# Nanobody variants against archaeal translation initiation factor 1A

The target is archaeal translation initiation factor 1A: MYKKRNNSTDEQISEGYIKLPRTKEFEMFAVVTKMEGANHLRARCADNVERLCRITGKMKKTVWIREGDLILIKVWYYQLSKADVVWRYLGPQRNALERKGHLKWLTNPEPIQK

The starting nanobody, numbered sequentially along its chain, is: EVQLVESGGGLVKPGGSLRLSCAASGFTVSTYILAWFRQAPGKEREFVSAILTNDITGYVDSVKGRFTISRDNAKNSLYLQMNSLRAEDTAVYYCAALPAARLDFGEKFYWGQGTLVTVSS

Predicted complex (target, then binder):
């Protein structure tokens, strides 16, 4: 007699709540590279641009963000080197995004000529 | 050195079309954020459109559906196709570039000299 597997995987439990970038709103994924203080951080964004990102008023009181975190950012129309942080992903969410192929930009470095 | 040279501006009647070009030198366009801005007489320079290095495009609301930004990596050039032009589109149009490899906060865009677009009967 075979026992049933218990419970769906964590990936199935977390998938219904994973916020994705709205590209029409200039949103993309990013990884925090440095905390700058004063509700700012630097992040390497999915377009391979490192930006100074502002943590918005809602998030600065409710969300702990640190170096290495996967975040969602919205690029500023008038200063394209800057962005707002709009979401922070937790480990299970990041793992689900990786399995779904959303994070290939992390492992496919582009040459940046200078 | 980084240089951007705009062309394609001119006089056009309302409802007409123009295609702006921006030839880049001193860098590879595929590694930069590229944008169009415009400045009408007596007004502040305003964002028109941008294309990111991952091909995400954005437009100011007043031009959505009428303007199309594109990049040609082989020609190292940026374009703005402007359709259904209106009098309020009259402005000097500037090509702009932001290096992806540098932290540039604030006024670190490379700018072209501008090309004048006049929409008039």
């Amino acid at each position: 007699m075979y026992k049933k597997r218990n419970n769906s995987t964590d990936e199935q439990i977390s998938e219904g709540y994973i916020k994705l970038p709205r590209t029409k709103e200039f949103e993309m994924f990013a990884v925090v590279t440095k905390m700058e203080g004063a509700n700012h951080l630097r992040a390497r964004c999915a377009d391979n641009v490192e930006r100074l990102c502002r943590i918005t008023g809602k998030m600065k009181k409710t969300v702990w963000i640190r170096e290495g975190d996967l975040i969602l950012i919205k690029v500023w129309y008038y200063q394209l080197s800057k962005a707002d942080v709009v979401w922070r992903y937790l480990g299970p969410q990041r793992n689900a995004l990786e399995r779904k192929g959303h994070l290939k930009w992390l492992t496919n470095p582009e040459p940046i000529q200078k | 050195e980084v240089q951007l040279v705009e062309s394609g501006g001119g006089l056009v009647k309302p409802g007409g079309s123009l295609r702006l070009s921006c030839a880049a030198s001193g860098f590879t366009v595929s590694t930069y954020i590229l944008a169009w801005f415009r400045q009408a007489p007596g007004k502040e320079r305003e964002f028109v459109s941008a294309i990111l290095t991952n091909d995400i495009t954005g437009y100011v609301d007043s031009v959505k559906g009428r303007f199309t930004i594109s990049r040609d990596n082989a020609k190292n050039s940026l374009y703005l196709q402007m359709n259904s032009l209106r009098a309020e589109d009259t402005a000097v149009y500037y090509c702009a570039a932001l290096p992806a490899a540098r932290l540039d906060f604030g006024e670190k865009f490379y700018w072209g000299q501008g090309t004048l677009v006049t929409v008039s009967s």

All structures and outcomes here are computed predictions, and none has been checked at the bench.

## 1. N54H

The first replacement is N54H in the binder's CDR2, where asparagine rests against target D47. The predicted grip on the target tightens, and this candidate becomes the template, the design on which further replacements are made.

Histidine still lies against D47, but the pose shifts. Binder T57 gains backbone-to-backbone hydrogen bonds with target T23, E25 and F26, while binder A50 leaves target L80. That backbone pairing probably matters more than the histidine's own contact.

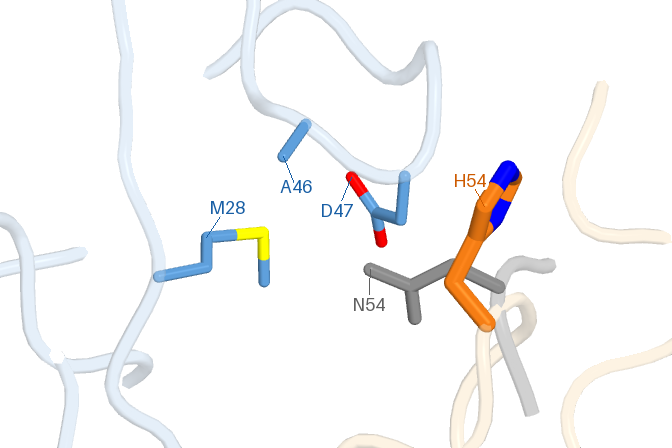
N54H near target M28, A46 and D47, with the old side chain gray, the new one orange and target residues blue. Dashes in these pictures mark polar contacts in a single prediction; a bond that most other predictions lack is treated as absent in the text.

## 2. L52W, T57A, Y59D and A101V

This candidate combines L52W, T57A, Y59D and A101V. Binder L52 sits against target F26, binder T57 pairs with the target's T23–F26 loop, and binder Y59 and A101 graze target K24 and Q113, respectively. In the model it looks like a far worse binder than the template.

No reliable pose emerges. Tryptophan may crowd F26, but the four effects cannot be separated.

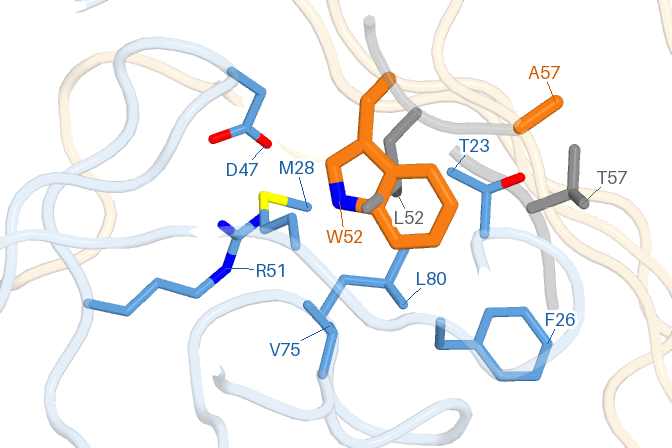
L52W and T57A with target residues including T23, F26 and M28.

## 3. A50F

A50F puts an aromatic ring where the binder's alanine meets target F26. Assessed against the target, the candidate is predicted to bind much less strongly than the template.

Its placement becomes uncertain. A methyl group already reaches the target here, so there is probably no room for a ring.

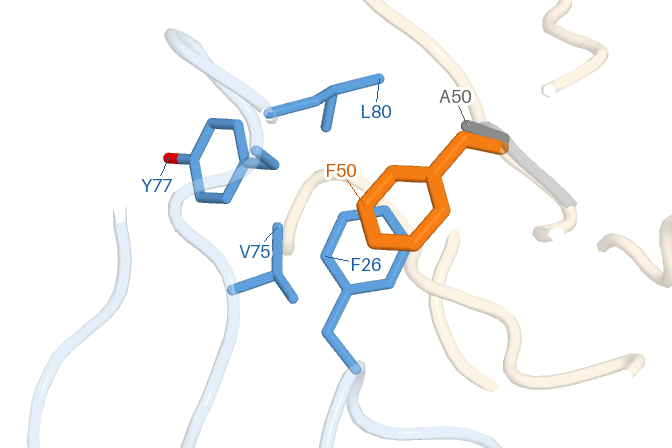
A50F overlaid on the template's pose, with target F26, V75, Y77 and L80.

## 4. L103D

L103D replaces a CDR3 leucine that nestles against target L80 and S81. Computed binding is far worse than the template's.

Aspartate makes no lasting contact, and the pose shifts. Binder E107 gains a hydrogen bond to target S81, which apparently cannot make up for the lost hydrophobic packing.

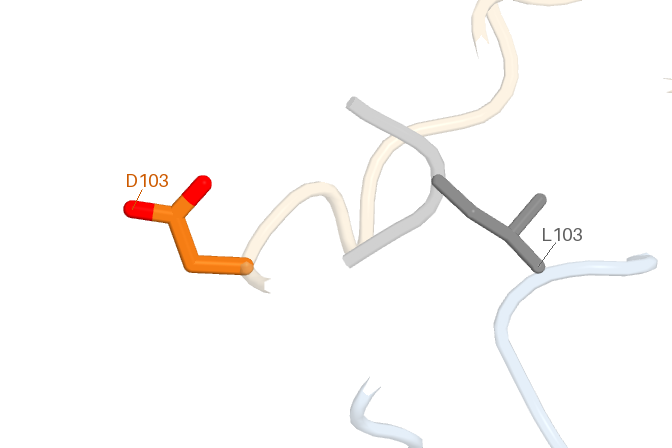
L103D with the template overlaid on the new pose and no target residue near enough to draw.

## 5. A50V, T57V, A100M and D104P

A50V and T57V alter the binder's contacts with target F26 and its loop. A100M and D104P replace CDR3 residues that brush the target, the first at V49 and the second at E50 and S81. Relative to the template, the set is predicted to strongly disfavor complex formation.

The model finds no dependable arrangement. Extra bulk at binder position 50 or a proline constraining CDR3 could each contribute.

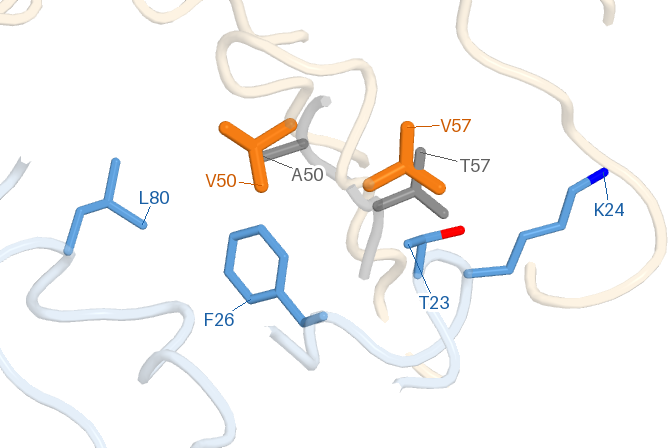
T57V and A50V beside target T23, K24, F26 and L80.

## 6. I56W

The binder is altered by I56W, at an isoleucine lying against target F26 and M28. Its modelled grip loosens greatly.

No convincing complex forms. Both side chains are hydrophobic, so the likely problem is the size and shape of the indole.

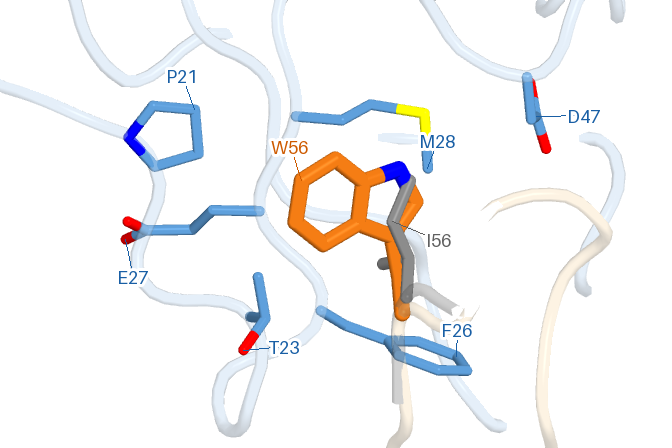
I56W among target residues including T23, F26 and M28.

## 7. F109I

F109I changes a CDR3 phenylalanine that only skims target L80. The prediction makes this look like a worse binder than the template.

Isoleucine holds no steady contact with the target. The ring may contribute through its longer reach or by supporting the shape of CDR3.

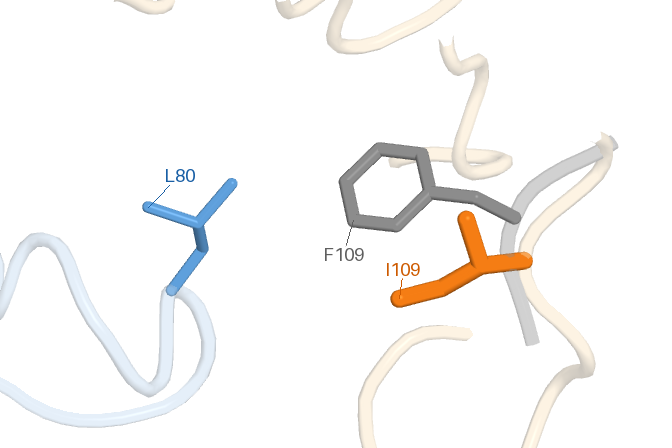
F109I next to target L80.

## 8. G58E

G58E adds an acidic side chain to a binder glycine lightly touching target K24 and F26. This candidate is expected to bind far less strongly than the template.

It has no trustworthy pose. The glycine directly follows binder T57, and its lack of a side chain may be what lets the two backbones approach.

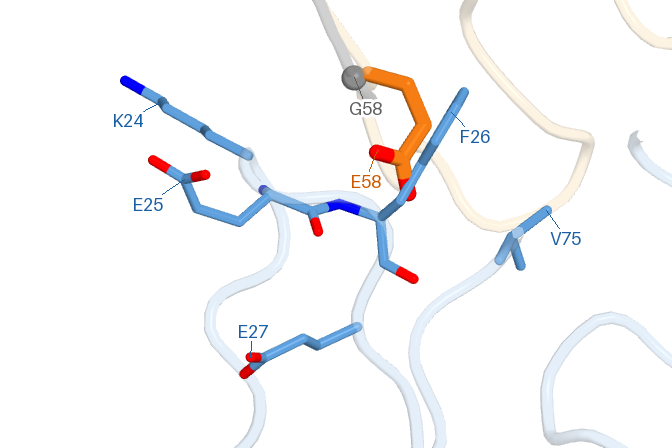
G58E overlaid on the template's pose, with target K24, E25, F26, E27 and V75.

## 9. Y59R

Y59R exchanges a CDR2 tyrosine that has only glancing contact with target K24. Predicted binding is better than the template's, so the candidate, carrying N54H and Y59R, becomes the new template.

Arginine forms a salt bridge with target E25, and a close approach between two positive charges, binder K64 and target K74, disappears. A better charge match is the likely explanation.

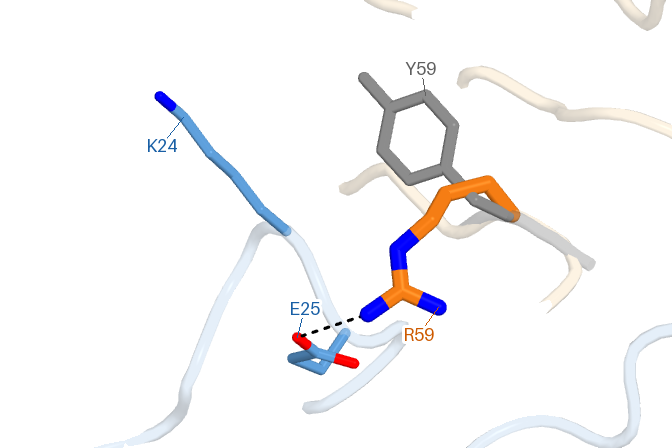
Y59R beside target K24 and E25.

## 10. I33D, T57W, G58H and F109Y

I33D and F109Y change two binder residues that graze target L80. T57W and G58H change the threonine paired with the target's T23–F26 loop and the glycine beside it. Together they seem, in the model, to heavily disfavor complex formation relative to the template.

The binder cannot be placed reliably. Two large rings could obstruct the backbone pairing, though neither is tested alone.

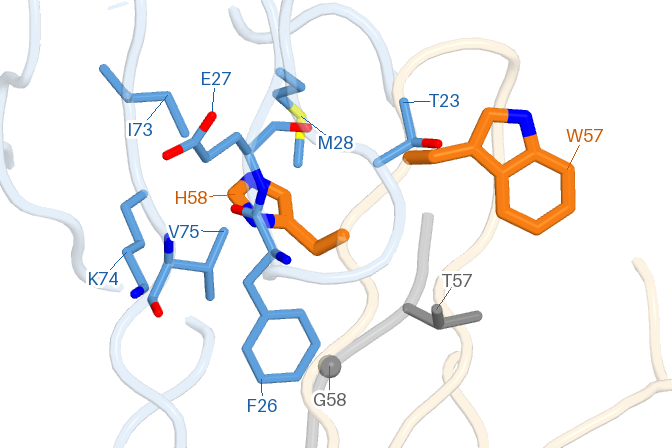
G58H and T57W overlaid on the template's pose, with target residues including T23, F26 and V75.

## 11. H54N, R59Y, A101K and F109Y

H54N and R59Y restore the starting residues at the contacts with target D47 and E25. They come with A101K, at a binder position now lacking steady contact, and F109Y, at the edge of target L80. The predicted grip becomes much looser.

Binder N54 still meets D47, and binder Y109 leans on target L80 and hydrogen-bonds to the backbone of target Y78 and L80. However, the pose shifts: position 59 loses its salt bridge, binder F47 leaves target F26, and binder T57 unpairs from target T23 and E25. These losses appear to outweigh the gains, which also include packing by binder I33, A50 and I56.

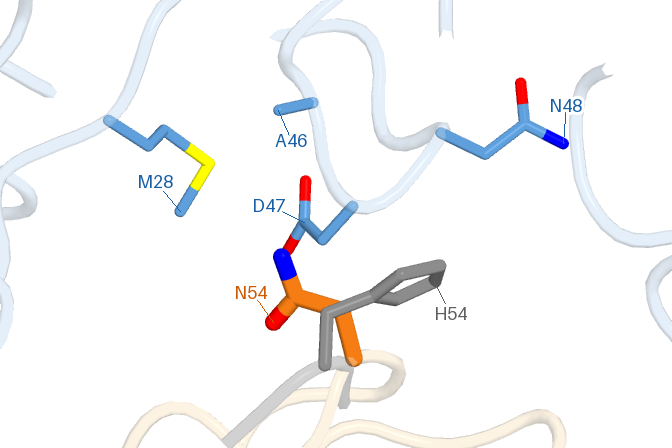
H54N, one of this candidate's replacements, with target M28, A46, D47 and N48.

## 12. H54N

Here H54N is made alone, at the histidine resting on target D47. The modelled candidate looks like neither a better nor a worse binder than the template, which keeps H54.

Asparagine retains the contact. Binder I56 gains packing against target T23, while binder T53 loses its hydrogen bond to the D47 backbone. With binder R59 present, histidine seems dispensable, so this reversal alone is unlikely to explain candidate 11.

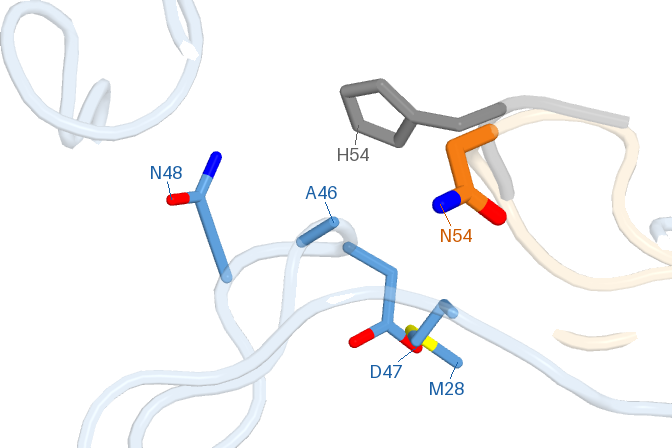
H54N near target M28, A46, D47 and N48.

## 13. T53I, D55E, I56D and L103Y

This candidate carries T53I, D55E, I56D and L103Y. On the target, the old threonine hydrogen-bonds to the D47 backbone, the aspartate brushes T23, the isoleucine covers F26 and M28, and the leucine meets L80 and S81. It is predicted to bind much more weakly than the template.

No clear pose results. Putting a charge against F26 and M28 is a plausible cause, but the other replacements may share the blame.

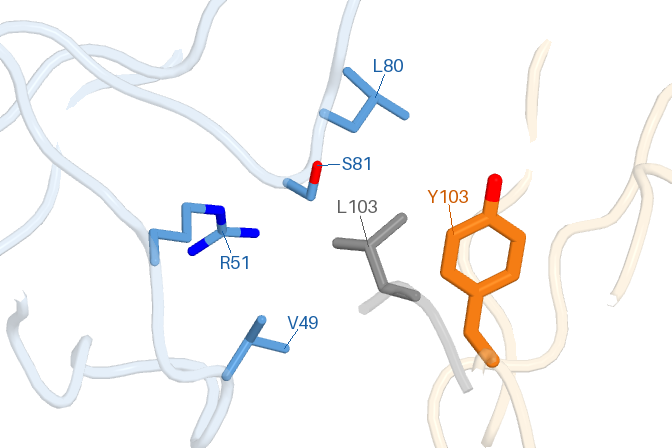
L103Y overlaid on the template's pose, with target V49, R51, L80 and S81.

## 14. G58M

G58M places a flexible, uncharged side chain at the binder glycine skimming target K24 and F26. Computed binding falls far below the template's.

The placement is again unreliable. Since methionine and glutamate both fare badly here, lack of space is a likelier explanation than charge.

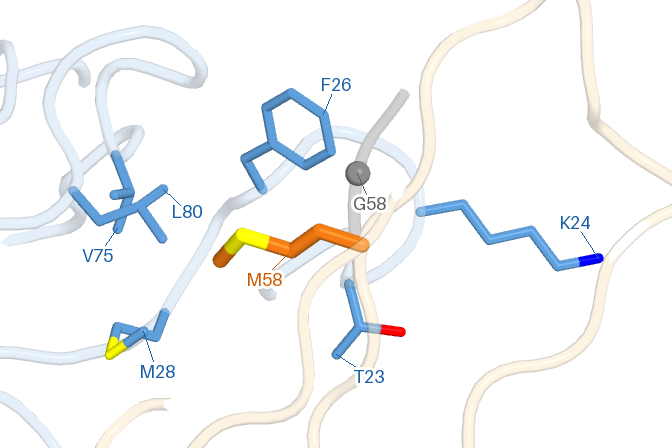
G58M with target residues including K24, F26 and V75.

## 15. A50V

A50V, now alone, adds two methyl groups to the binder alanine facing target F26. Relative to the template, it is predicted to sharply disfavor complex formation.

Valine still touches F26, but binder F47 no longer does, and binder T53 and T57 lose hydrogen bonds to the backbone of target D47 and E25, respectively. New contacts from binder I33, I56 and R59 apparently do not compensate. As with A50F, added bulk seems to disturb the surrounding fit.

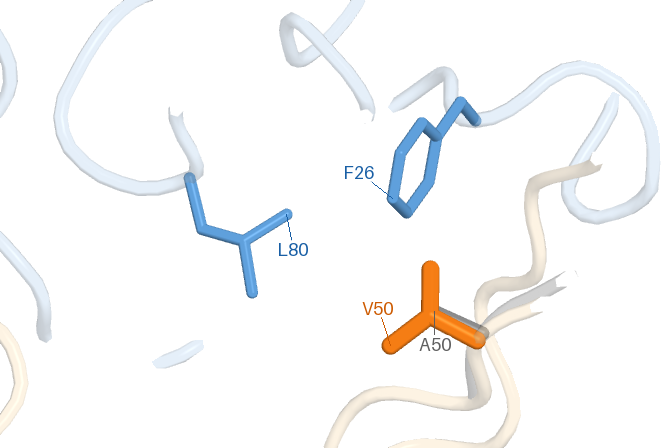
A50V beside target F26 and L80.

## 16. L52I, I56L, T57D and L103W

L52I and I56L reshape two binder side chains on target F26, T57D adds charge at the backbone pairing, and L103W enlarges the residue on target L80 and S81. The computed grip weakens greatly.

No credible pose remains to show why. Even swaps between leucine and isoleucine move a branch point and can upset close packing, but their effect is not isolated here.

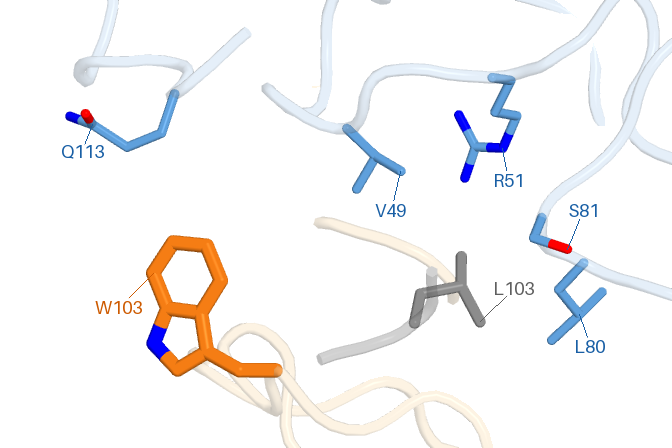
L103W overlaid on the template's pose, with target residues including R51, L80 and S81.

## 17. F109R

F109R puts a positive charge in place of the binder ring that grazes target L80. By prediction, this looks like a poorer binder than the template.

Arginine finds no stable partner, although binder I33 gains packing on L80. Arginine is long, so this result and F109I suggest that the ring offers something beyond reach.

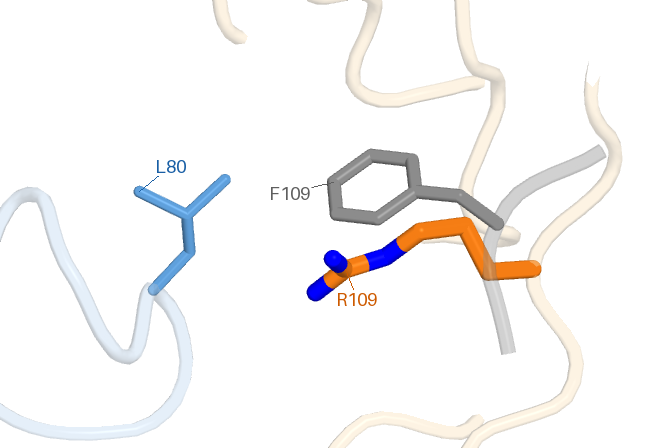
F109R next to target L80.

## 18. L52D

L52D makes an acid of the binder leucine lying on target F26. The candidate is expected to bind far less strongly than the template.

The model settles on no firm pose. Aspartate probably gives up hydrophobic contact while bringing a carboxylate that is costly to bury beside the ring.

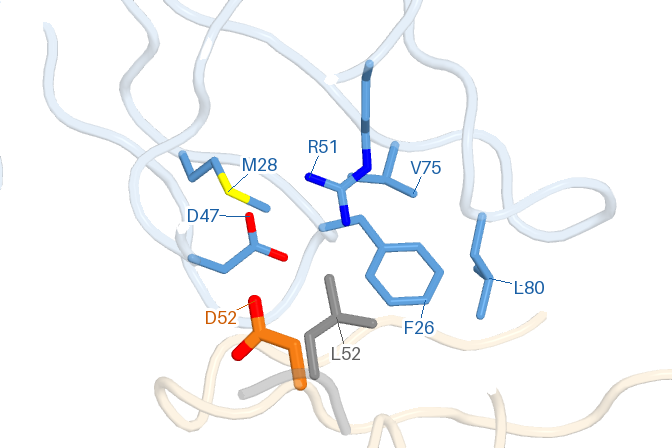
L52D overlaid on the template's pose, with target residues including F26, M28 and D47.

## 19. H54N, I56V, R102E and F105D

H54N changes the contact with target D47, and I56V trims the side chain on target F26 and M28. R102E and F105D put acids at two CDR3 positions without steady target contact. Predicted binding is better than the template's, and all four replacements are kept.

Binder N54 stays on D47, while binder V56 retains F26 and M28 and adds target T23. That contact also appears with H54N alone, which is neutral, and neither acid engages the target steadily. The contacts therefore do not explain the gain, though a subtly better fit or longer-range electrostatics might.

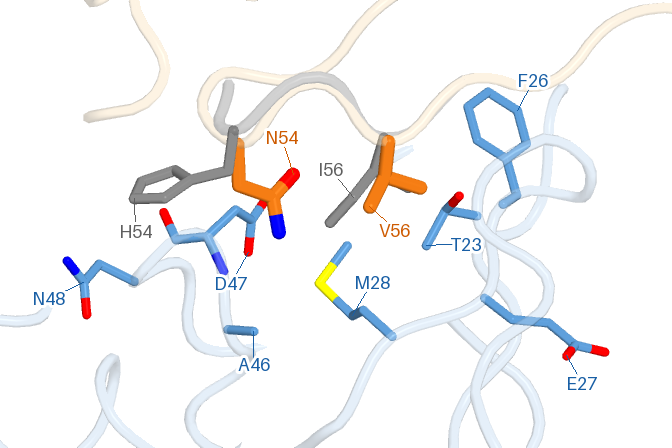
I56V and H54N with target residues including T23, F26, M28 and D47.

## The resulting design and what the target favors

Candidate 19 is the best overall, with far better predicted binding than the start: EVQLVESGGGLVKPGGSLRLSCAASGFTVSTYILAWFRQAPGKEREFVSAILTNDVTGRVDSVKGRFTISRDNAKNSLYLQMNSLRAEDTAVYYCAALPAAELDDGEKFYWGQGTLVTVSS

It differs from the start by I56V, Y59R, R102E and F105D.

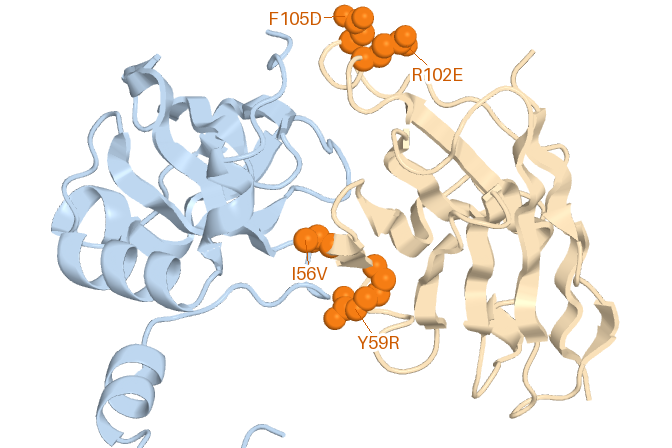
The whole final complex, with the target pale blue, the binder pale orange and side chains that differ from the start as orange spheres.

The predictions favor a binder that surrounds target F26 with closely fitted hydrophobic side chains: F47, a small A50, L52 and a compact aliphatic residue at 56. Next to these, binder T57 pairs its backbone with target T23, E25 and F26, and glycine at 58 probably leaves room for that approach.

Positive side chains suit target E25, which forms salt bridges with binder R59 and K64. On the target's Y77–S81 loop, the models favor binder F47 and V60 against Y77 and a leucine at binder position 103 against L80 and S81. Phenylalanine is preferred to isoleucine or arginine at binder position 109, while position 54 accepts asparagine or histidine once R59 is present.

The predictions argue against added bulk at binder positions 50 and 58, a large ring at 56, and acids at 52 or 103. They also disfavor gaining contacts elsewhere at the cost of the packing around target F26 and the backbone pairing beside it.